# Substitutions in a minibinder against a Vulcanisaeta Pcc1-like subunit

The target is the Pcc1-like subunit of the KEOPS complex from Vulcanisaeta.

Target sequence: MIRGSITIEITMKSTEDCQVIALSLLPDEKGLPQGVSSIIKCINDKLIYEVTYNVESDRLLSVYNTIDDFIRNLRIVMESFNGLGR

Starting binder: GRKIKMIRPLPKPKGTKMRITINFEKDGNEIEIVVEYDEGDDEEDIEEAILDALYEAFQIVANQ

Modelled complex:
């Protein structure tokens, strides 16, 4: 078993922006692979995405794909947020 | 345990907007990899850099 965590911290323009974006991302966590969990939260203007994993070594790609999916979703949400004028 | 620290070389940063910390534990050993990215010229390049760093980190774990 390989266990660990990956933390991505992204600075937003404001605390309010962070909270709106974080709420837009929460519903997507239901599809996480076995042995993978994540949290999304704001600390002031910083969006914190943390993935915790405990997987067999042949399942590390599942962790990679989880991060890839988050980054794609974040980009879509941020582009929509900026299109609304912030 | 043993701690391995790998920092990707960067030009002088203008303003760091993203920080990635990767931690693994394997066979009682703790491995930490920290990658820092500038804001960059292009958001797509930042996304690719994140995924490349993850891939490299997982290759290190698989090769131990």
């Amino acid at each position: 078993m390989i266990r660990g965590s990956i933390t991505i911290e992204i600075t937003m323009k404001s605390t309010e922006d962070c909270q709106v974006i974080a709420l837009s991302l929460l519903p997507d966590e239901k599809g996480l692979p076995q042995g993978v969990s994540s949290i999304i939260k704001c600390i002031n203007d910083k969006l914190i995405y943390e993935v915790t994993y405990n997987v067999e070594s042949d399942r590390l790609l599942s962790v990679y794909n989880t991060i890839d999916d988050f980054i794609r979703n974040l980009r879509i949400v941020m582009e929509s947020f900026n299109g609304l004028g912030r | 345990g043993r701690k391995i620290k790998m920092i990707r070389p960067l030009p002088k940063p203008k303003g760091t907007k993203m920080r990635i910390t990767i931690n693994f534990e394997k066979d009682g050993n703790e491995i930490e990899i920290v990658v820092e990215y500038d804001e960059g010229d292009d958001e797509e390049d930042i996304e690719e850099a994140i995924l490349d760093a993850l891939y490299e980190a997982f290759q290190i774990v698989a090769n131990q």

All structures and outcomes described here are computational predictions, and none has been tested in the laboratory.

## The binder's helix and second strand

The first mutant carries F58Y, in the binder's helix. The starting design, which serves as the baseline, has no reliable placement on the target, so no contacts can be assigned to Phe58. The modelled interaction is essentially unchanged. Tyr58 rests against target Ile2 and Leu60, but the added hydroxyl brings no evident benefit, and the substitution is not kept.

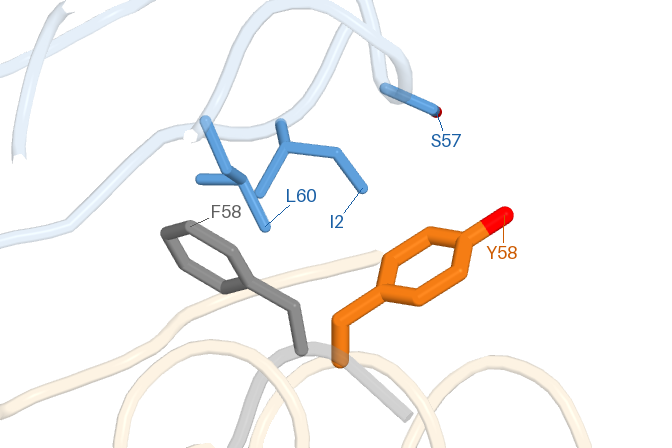
F58Y near target Ile2, Ser57 and Leu60, with the old binder overlaid on the new pose; in all close-ups the old side chain is gray, the new one orange and target residues blue. In every panel, a dashed line is a polar contact in that particular model; the description keeps to bonds found in a majority of the models.

E47K reverses a charge in the same helix, where Glu47 likewise has no defined partner. The mutant is expected to bind about as well as the baseline. Its placement remains uncertain, so a positive charge here does not seem sufficient to settle the complex.

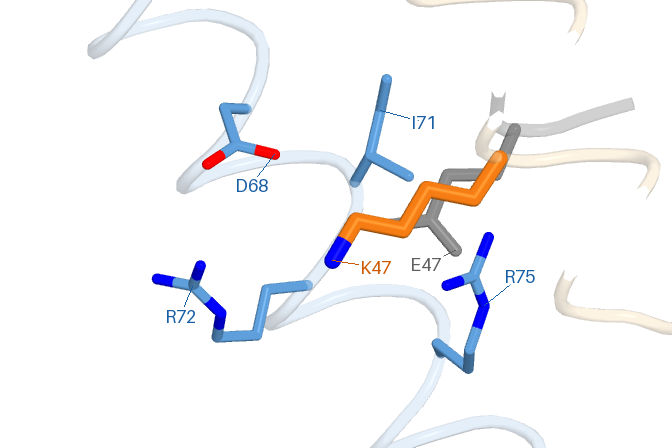
E47K with target Asp68, Ile71, Arg72 and Arg75.

E47R/V61A puts arginine at that position and shortens Val61, another helix residue without assignable contacts. Again the modelled interaction hardly moves, and the baseline stays. Arg47 forms a salt bridge with target Asp68 and lies against Ile71, while Ala61 makes no lasting contact. Repulsion from the nearby target Arg72, or the loss of the valine, may offset the new ion pair.

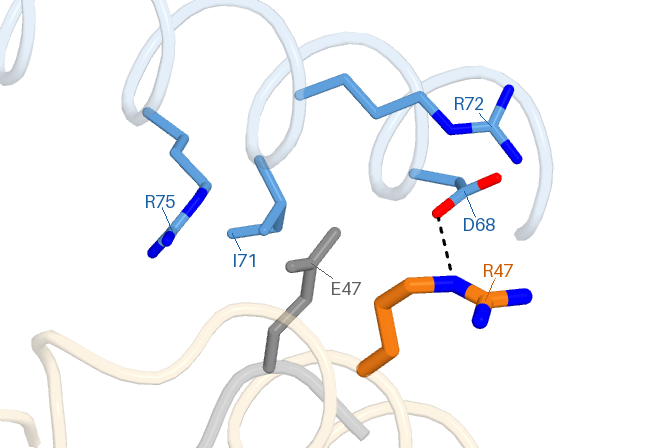
The E47R substitution of E47R/V61A, with target Asp68, Ile71, Arg72 and Arg75.

I22F/L51N enlarges a side chain on the binder's second strand and makes one in the helix polar. Neither Ile22 nor Leu51 has known partners in the baseline. Predicted binding stays level. The mutant also fails to dock convincingly, so it says little about either position.

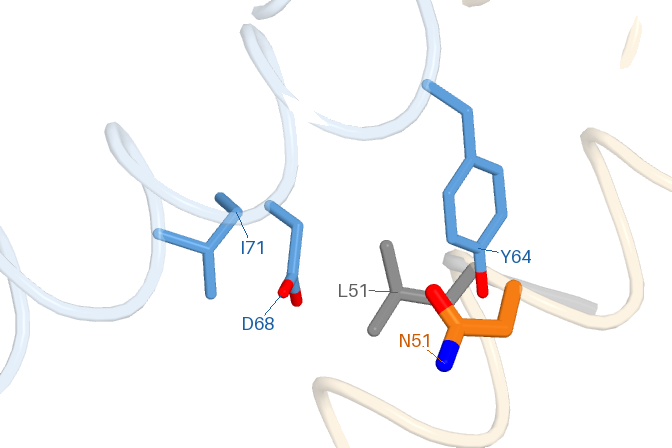
The L51N substitution with target Tyr64, Asp68 and Ile71.

I20V removes a methyl group from Ile20, a strand residue whose contacts are also undefined. This mutant is expected to be neither a stronger nor a weaker binder. There is still no dependable pose to interpret, and the starting design remains the baseline.

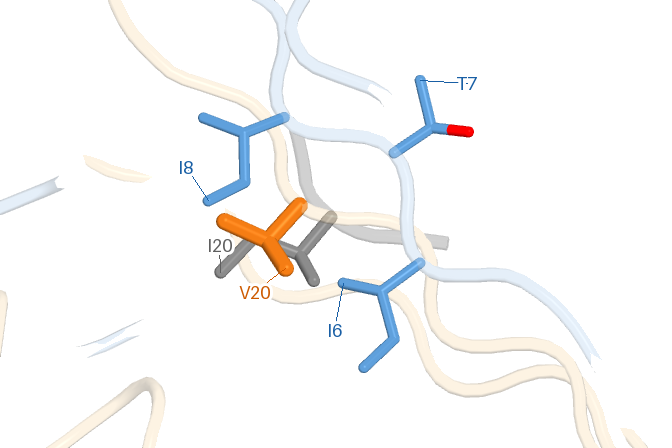
I20V with target Ile6, Thr7 and Ile8.

F24V/E47R replaces Phe24 on the strand and Glu47 in the helix, both without assignable contacts so far. The modelled interaction gets much stronger, and this mutant becomes the baseline. Val24 only grazes target Ile2, Arg3 and Tyr53, while Arg47 pairs with target Asp68, still close to Arg72. That salt bridge gave no net gain alongside V61A, which suggests that position 24 matters. A small, β-branched valine may let the strand settle where phenylalanine obstructs it. Neither substitution is tested alone, however, so the gain belongs to the pair.

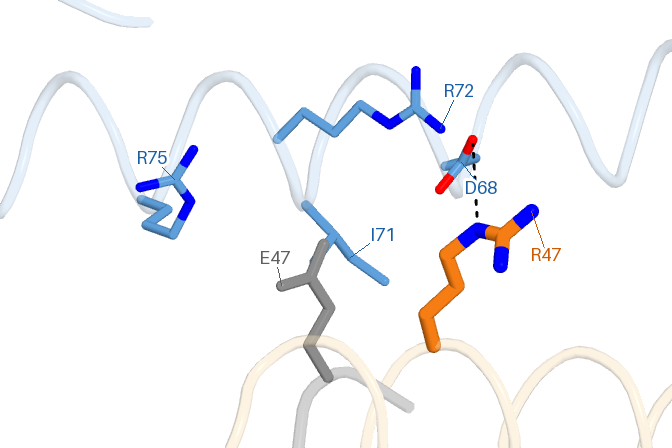
The E47R substitution of F24V/E47R, with target Asp68, Ile71, Arg72 and Arg75.

## The helical contact and the paired strands

E43R/I50F alters a loop residue and a helix residue of the binder. Glu43 lies against target Arg75 and forms a salt bridge with it, and Ile50 packs against target Ile67 and Ile71. The mutant is expected to be a weaker binder and is set aside. Arg43 finds target Glu79 but now places a positive charge beside Arg75. Phe50 keeps the isoleucine's partners and also reaches target Ile6. Charge repulsion or crowding by the ring could each account for the loss.

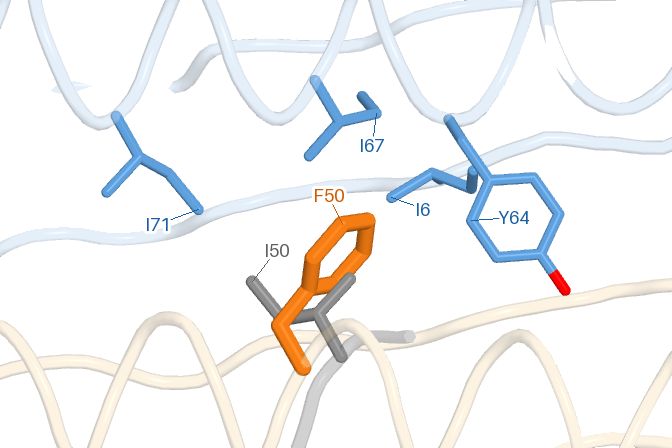
The I50F substitution with target Ile6, Tyr64, Ile67 and Ile71.

In R19M/Y55F, the strand loses a charge and the helix a hydroxyl. Arg19 is hydrogen-bonded backbone to backbone with target Glu9, whereas Tyr55 has no persistent target contact in this baseline. The modelled interaction gets much weaker. Met19 retains the backbone bond and Phe55 packs against target Tyr64, so the contacts do not explain the drop. A lost attraction between arginine and Glu9 is one possibility, but the effects of the two substitutions cannot be separated.

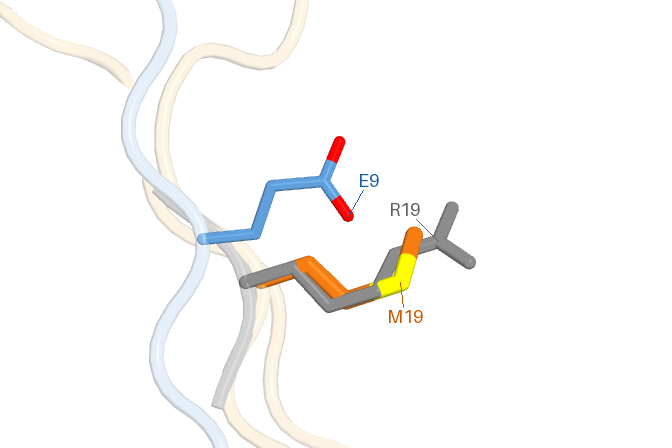
The R19M substitution with target Glu9.

T21I changes a strand residue whose backbone pairs with that of target Thr7. A weaker binder is predicted. Ile21 preserves the pairing, as main-chain hydrogen bonds can form with many different side chains. The reason is unclear, though a small polar residue may suit the position opposite Thr7 better than a larger hydrophobic one.

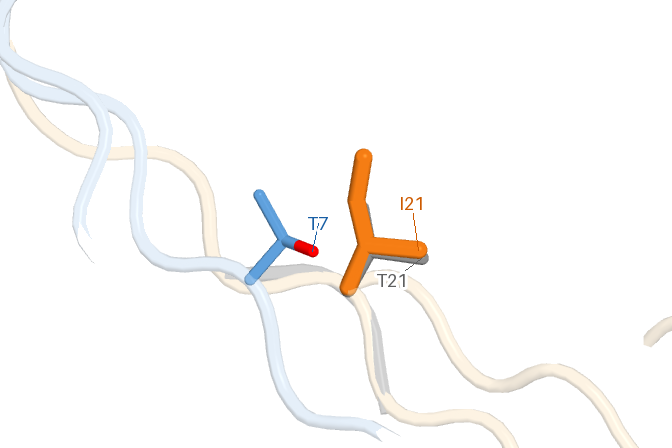
T21I with target Thr7.

V24L lengthens the binder side chain that lightly brushes target Ile2, Arg3 and Tyr53. This mutant is expected to be a much weaker binder, and F24V/E47R remains the baseline. Leu24 now packs against target Tyr53, and binder Val61 meets target Ile2, so added contact is no guarantee of improvement. Taken with the poorly docked designs bearing Phe24, the result suggests that this site has little room, or that it needs valine's preference for strand geometry.

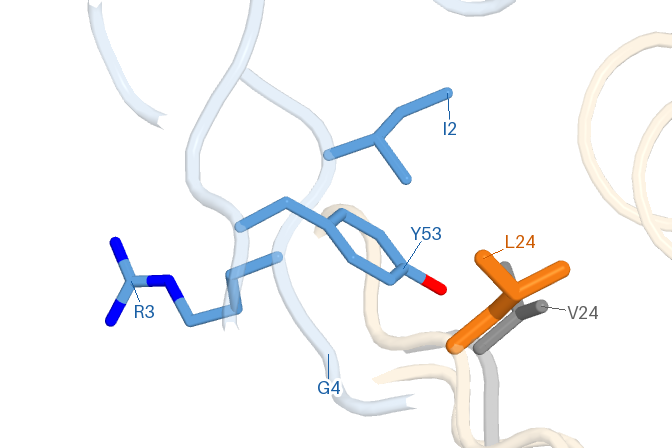
V24L with target Ile2, Arg3, Gly4 and Tyr53.

## The loop and the hydrophobic face

D42I replaces an aspartate in the loop preceding the binder's helix, where it makes no stable contact with the target. The modelled interaction gets stronger, and the substitution joins the baseline. Ile42 packs against target Ile71 and Leu74, with a backbone hydrogen bond to Arg75, and binder Glu44 gains a salt bridge to that same arginine. The likely benefit is that a nonpolar side chain covers a hydrophobic patch on the target helix that aspartate is poorly suited to bury.

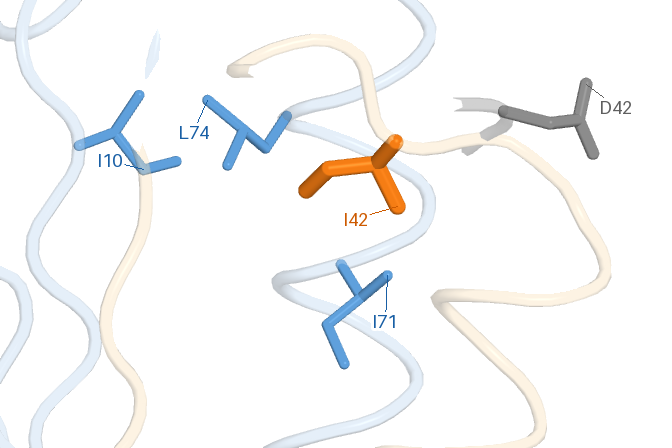
D42I with target Ile10, Ile71 and Leu74, the old binder overlaid on the new pose.

I22V trims the strand residue that sits against target Ile6. The mutant is expected to be a weaker binder. Val22 still touches Ile6, but binder Ile42 loses its hydrogen bond to target Arg75, and binder Leu51 and Phe58 lose contact with target Asp68 and Val63, respectively. The missing methyl group may leave a gap that loosens packing well beyond the strand.

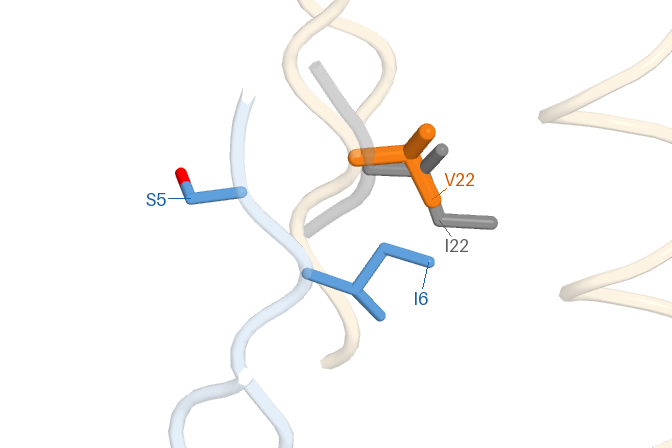
I22V with target Ser5 and Ile6.

L54N introduces an amide into the binder's helix, where Leu54 contacts target Ile6 and Tyr64. The modelled interaction weakens sharply. Asn54 keeps both neighbours and adds a hydrogen bond to Tyr64, while binder Arg47 and Phe58 pick up packing against target Asp68 and Ile2. However, binder Leu51 parts from target Ile67 and Asp68, and binder Asn23 loses its backbone hydrogen bond to target Tyr53. The new bond probably cannot repay the cost of burying a polar group in nonpolar surroundings, so leucine stays.

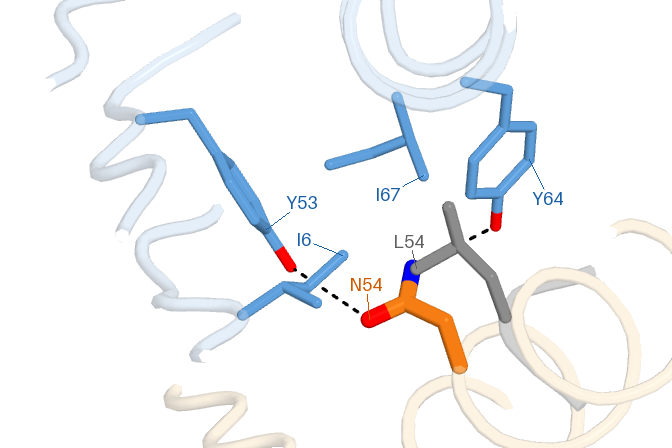
L54N with target Ile6, Tyr53, Tyr64 and Ile67.

## The sheet edge and the adjoining loop

M18L changes a residue early in the binder's second strand, where Met18 packs against target Ile10. The mutant is expected to be a stronger binder and becomes the baseline. Leu18 itself only skims target Ile8, Glu9 and Ile10. Elsewhere, binder Arg19 gains packing against target Glu9 and binder Phe58 against target Ile2, while binder Ile50 leaves target Ile71. The contacts offer no simple explanation, but the less flexible leucine may help the strand lie closely along its partner.

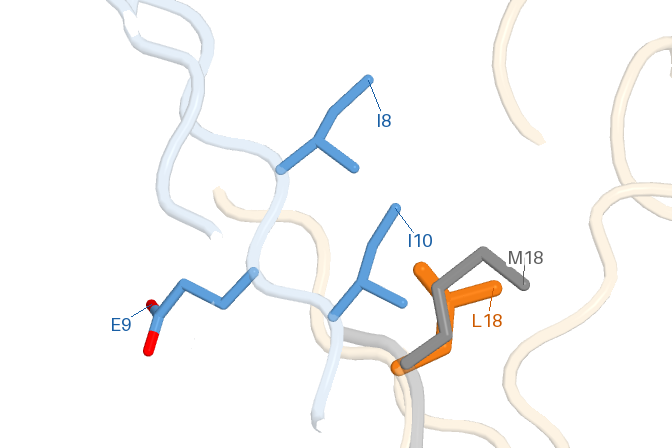
M18L with target Ile8, Glu9 and Ile10.

G40P stiffens the binder's loop at a glycine that makes only glancing contact with target Ile10. The modelled interaction gets weaker. Pro40 has no consistent partner, binder Ile42 loses target Ile71, and the salt bridge from binder Glu44 to target Arg75 disappears. The helix repacks, with Ile46 reaching target Ile71, Ile50 reaching Ile67, and Leu51 moving from Ile67 to Tyr64. Proline's restricted backbone probably disfavors the loop shape that presents Ile42 to the target.

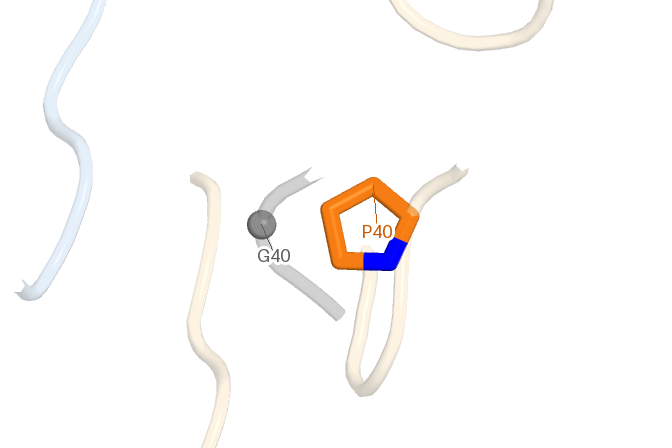
G40P with the old binder overlaid on the new pose and no target residue near enough to be drawn.

I22E places a carboxylate where binder Ile22 packs against target Ile6. A much weaker binder is expected. Glu22 still contacts Ile6 and forms a hydrogen bond with target Tyr53, and binder Leu51 gains target Tyr64. Yet binder Asn23 loses its bond to Tyr53, and binder Phe58 comes away from target Ile2 and Tyr53. Burying a charge is the probable cost. Together with I22V, this suggests that the site needs both the bulk and the nonpolar character of isoleucine.

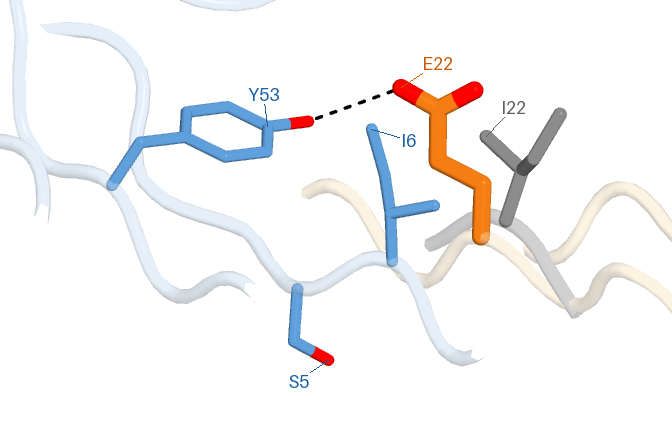
I22E with target Ser5, Ile6 and Tyr53.

R19K/I20L makes two conservative changes in the strand. Arg19 pairs with the backbone of target Glu9 and packs against that residue, and Ile20 packs against target Ile8. The modelled interaction gets weaker, leaving the baseline in place. Lys19 keeps only the backbone bond, and Leu20 scarcely reaches target Ile6, Thr7 and Ile8. Binder Ile50, Leu51 and Leu54 gain contacts on the target helix, but Tyr55 and Phe58 both lose target Tyr64, and Phe58 also loses Ile2. Side-chain shape seems to matter even when charge and hydrophobicity are preserved, although either substitution could be responsible.

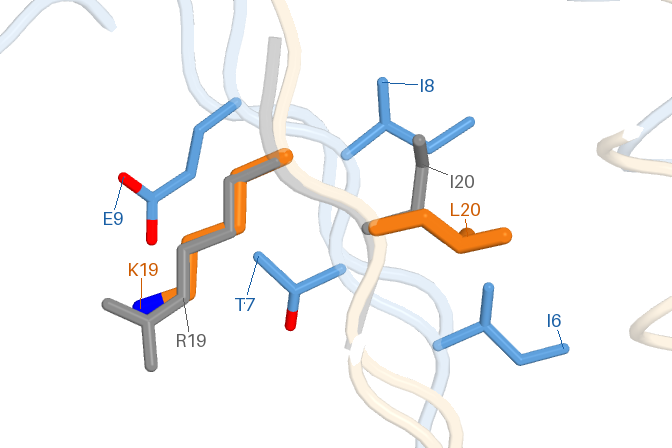
R19K/I20L with target Ile6, Thr7, Ile8 and Glu9.

## The resulting complex

The best design overall carries M18L/F24V/D42I/E47R. It has a confidently predicted interface and is expected to be a much stronger binder than the starting design.

Final binder: GRKIKMIRPLPKPKGTKLRITINVEKDGNEIEIVVEYDEGDIEEDIREAILDALYEAFQIVANQ

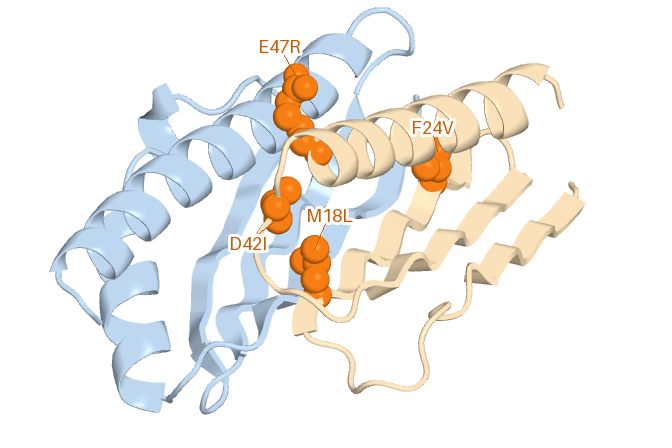
The whole final complex, with the target in pale blue, the binder in pale orange and side chains that differ from the start as orange spheres.

## What the target asks of a binder

The predictions favor a binder that extends the target's sheet and lays a helix against the adjacent helical surface. Binder Lys17, Arg19, Thr21, Asn23 and Glu25 pair through their backbones with target Thr11, Glu9, Thr7, Ser5 and Arg3, respectively. Between them, Ile20 and Ile22 cover target Ile8 and Ile6. Along this strand the models prefer leucine at 18, threonine at 21, isoleucine at 22 and a compact valine at 24.

On the binder's helix, the favored face is hydrophobic or aromatic. Leu51 meets target Ile67, Leu54 meets Ile6, Tyr55 meets Tyr64, and Phe58 lies among Ile2, Tyr53, Leu60, Val63 and Tyr64. A nonpolar residue at loop position 42 extends this face to target Ile71. Complementary charges flank it, with binder Glu25, Glu44 and Arg47 pairing with target Arg3, Arg75 and Asp68, although none of these pairs is shown to be decisive alone.

The predictions disfavor a larger side chain at binder position 24, a smaller or charged one at 22, a polar one at 54 and proline at 40. With less certainty, since the evidence comes from double mutants, they also argue against replacing binder Arg19 or placing a positive charge beside target Arg75.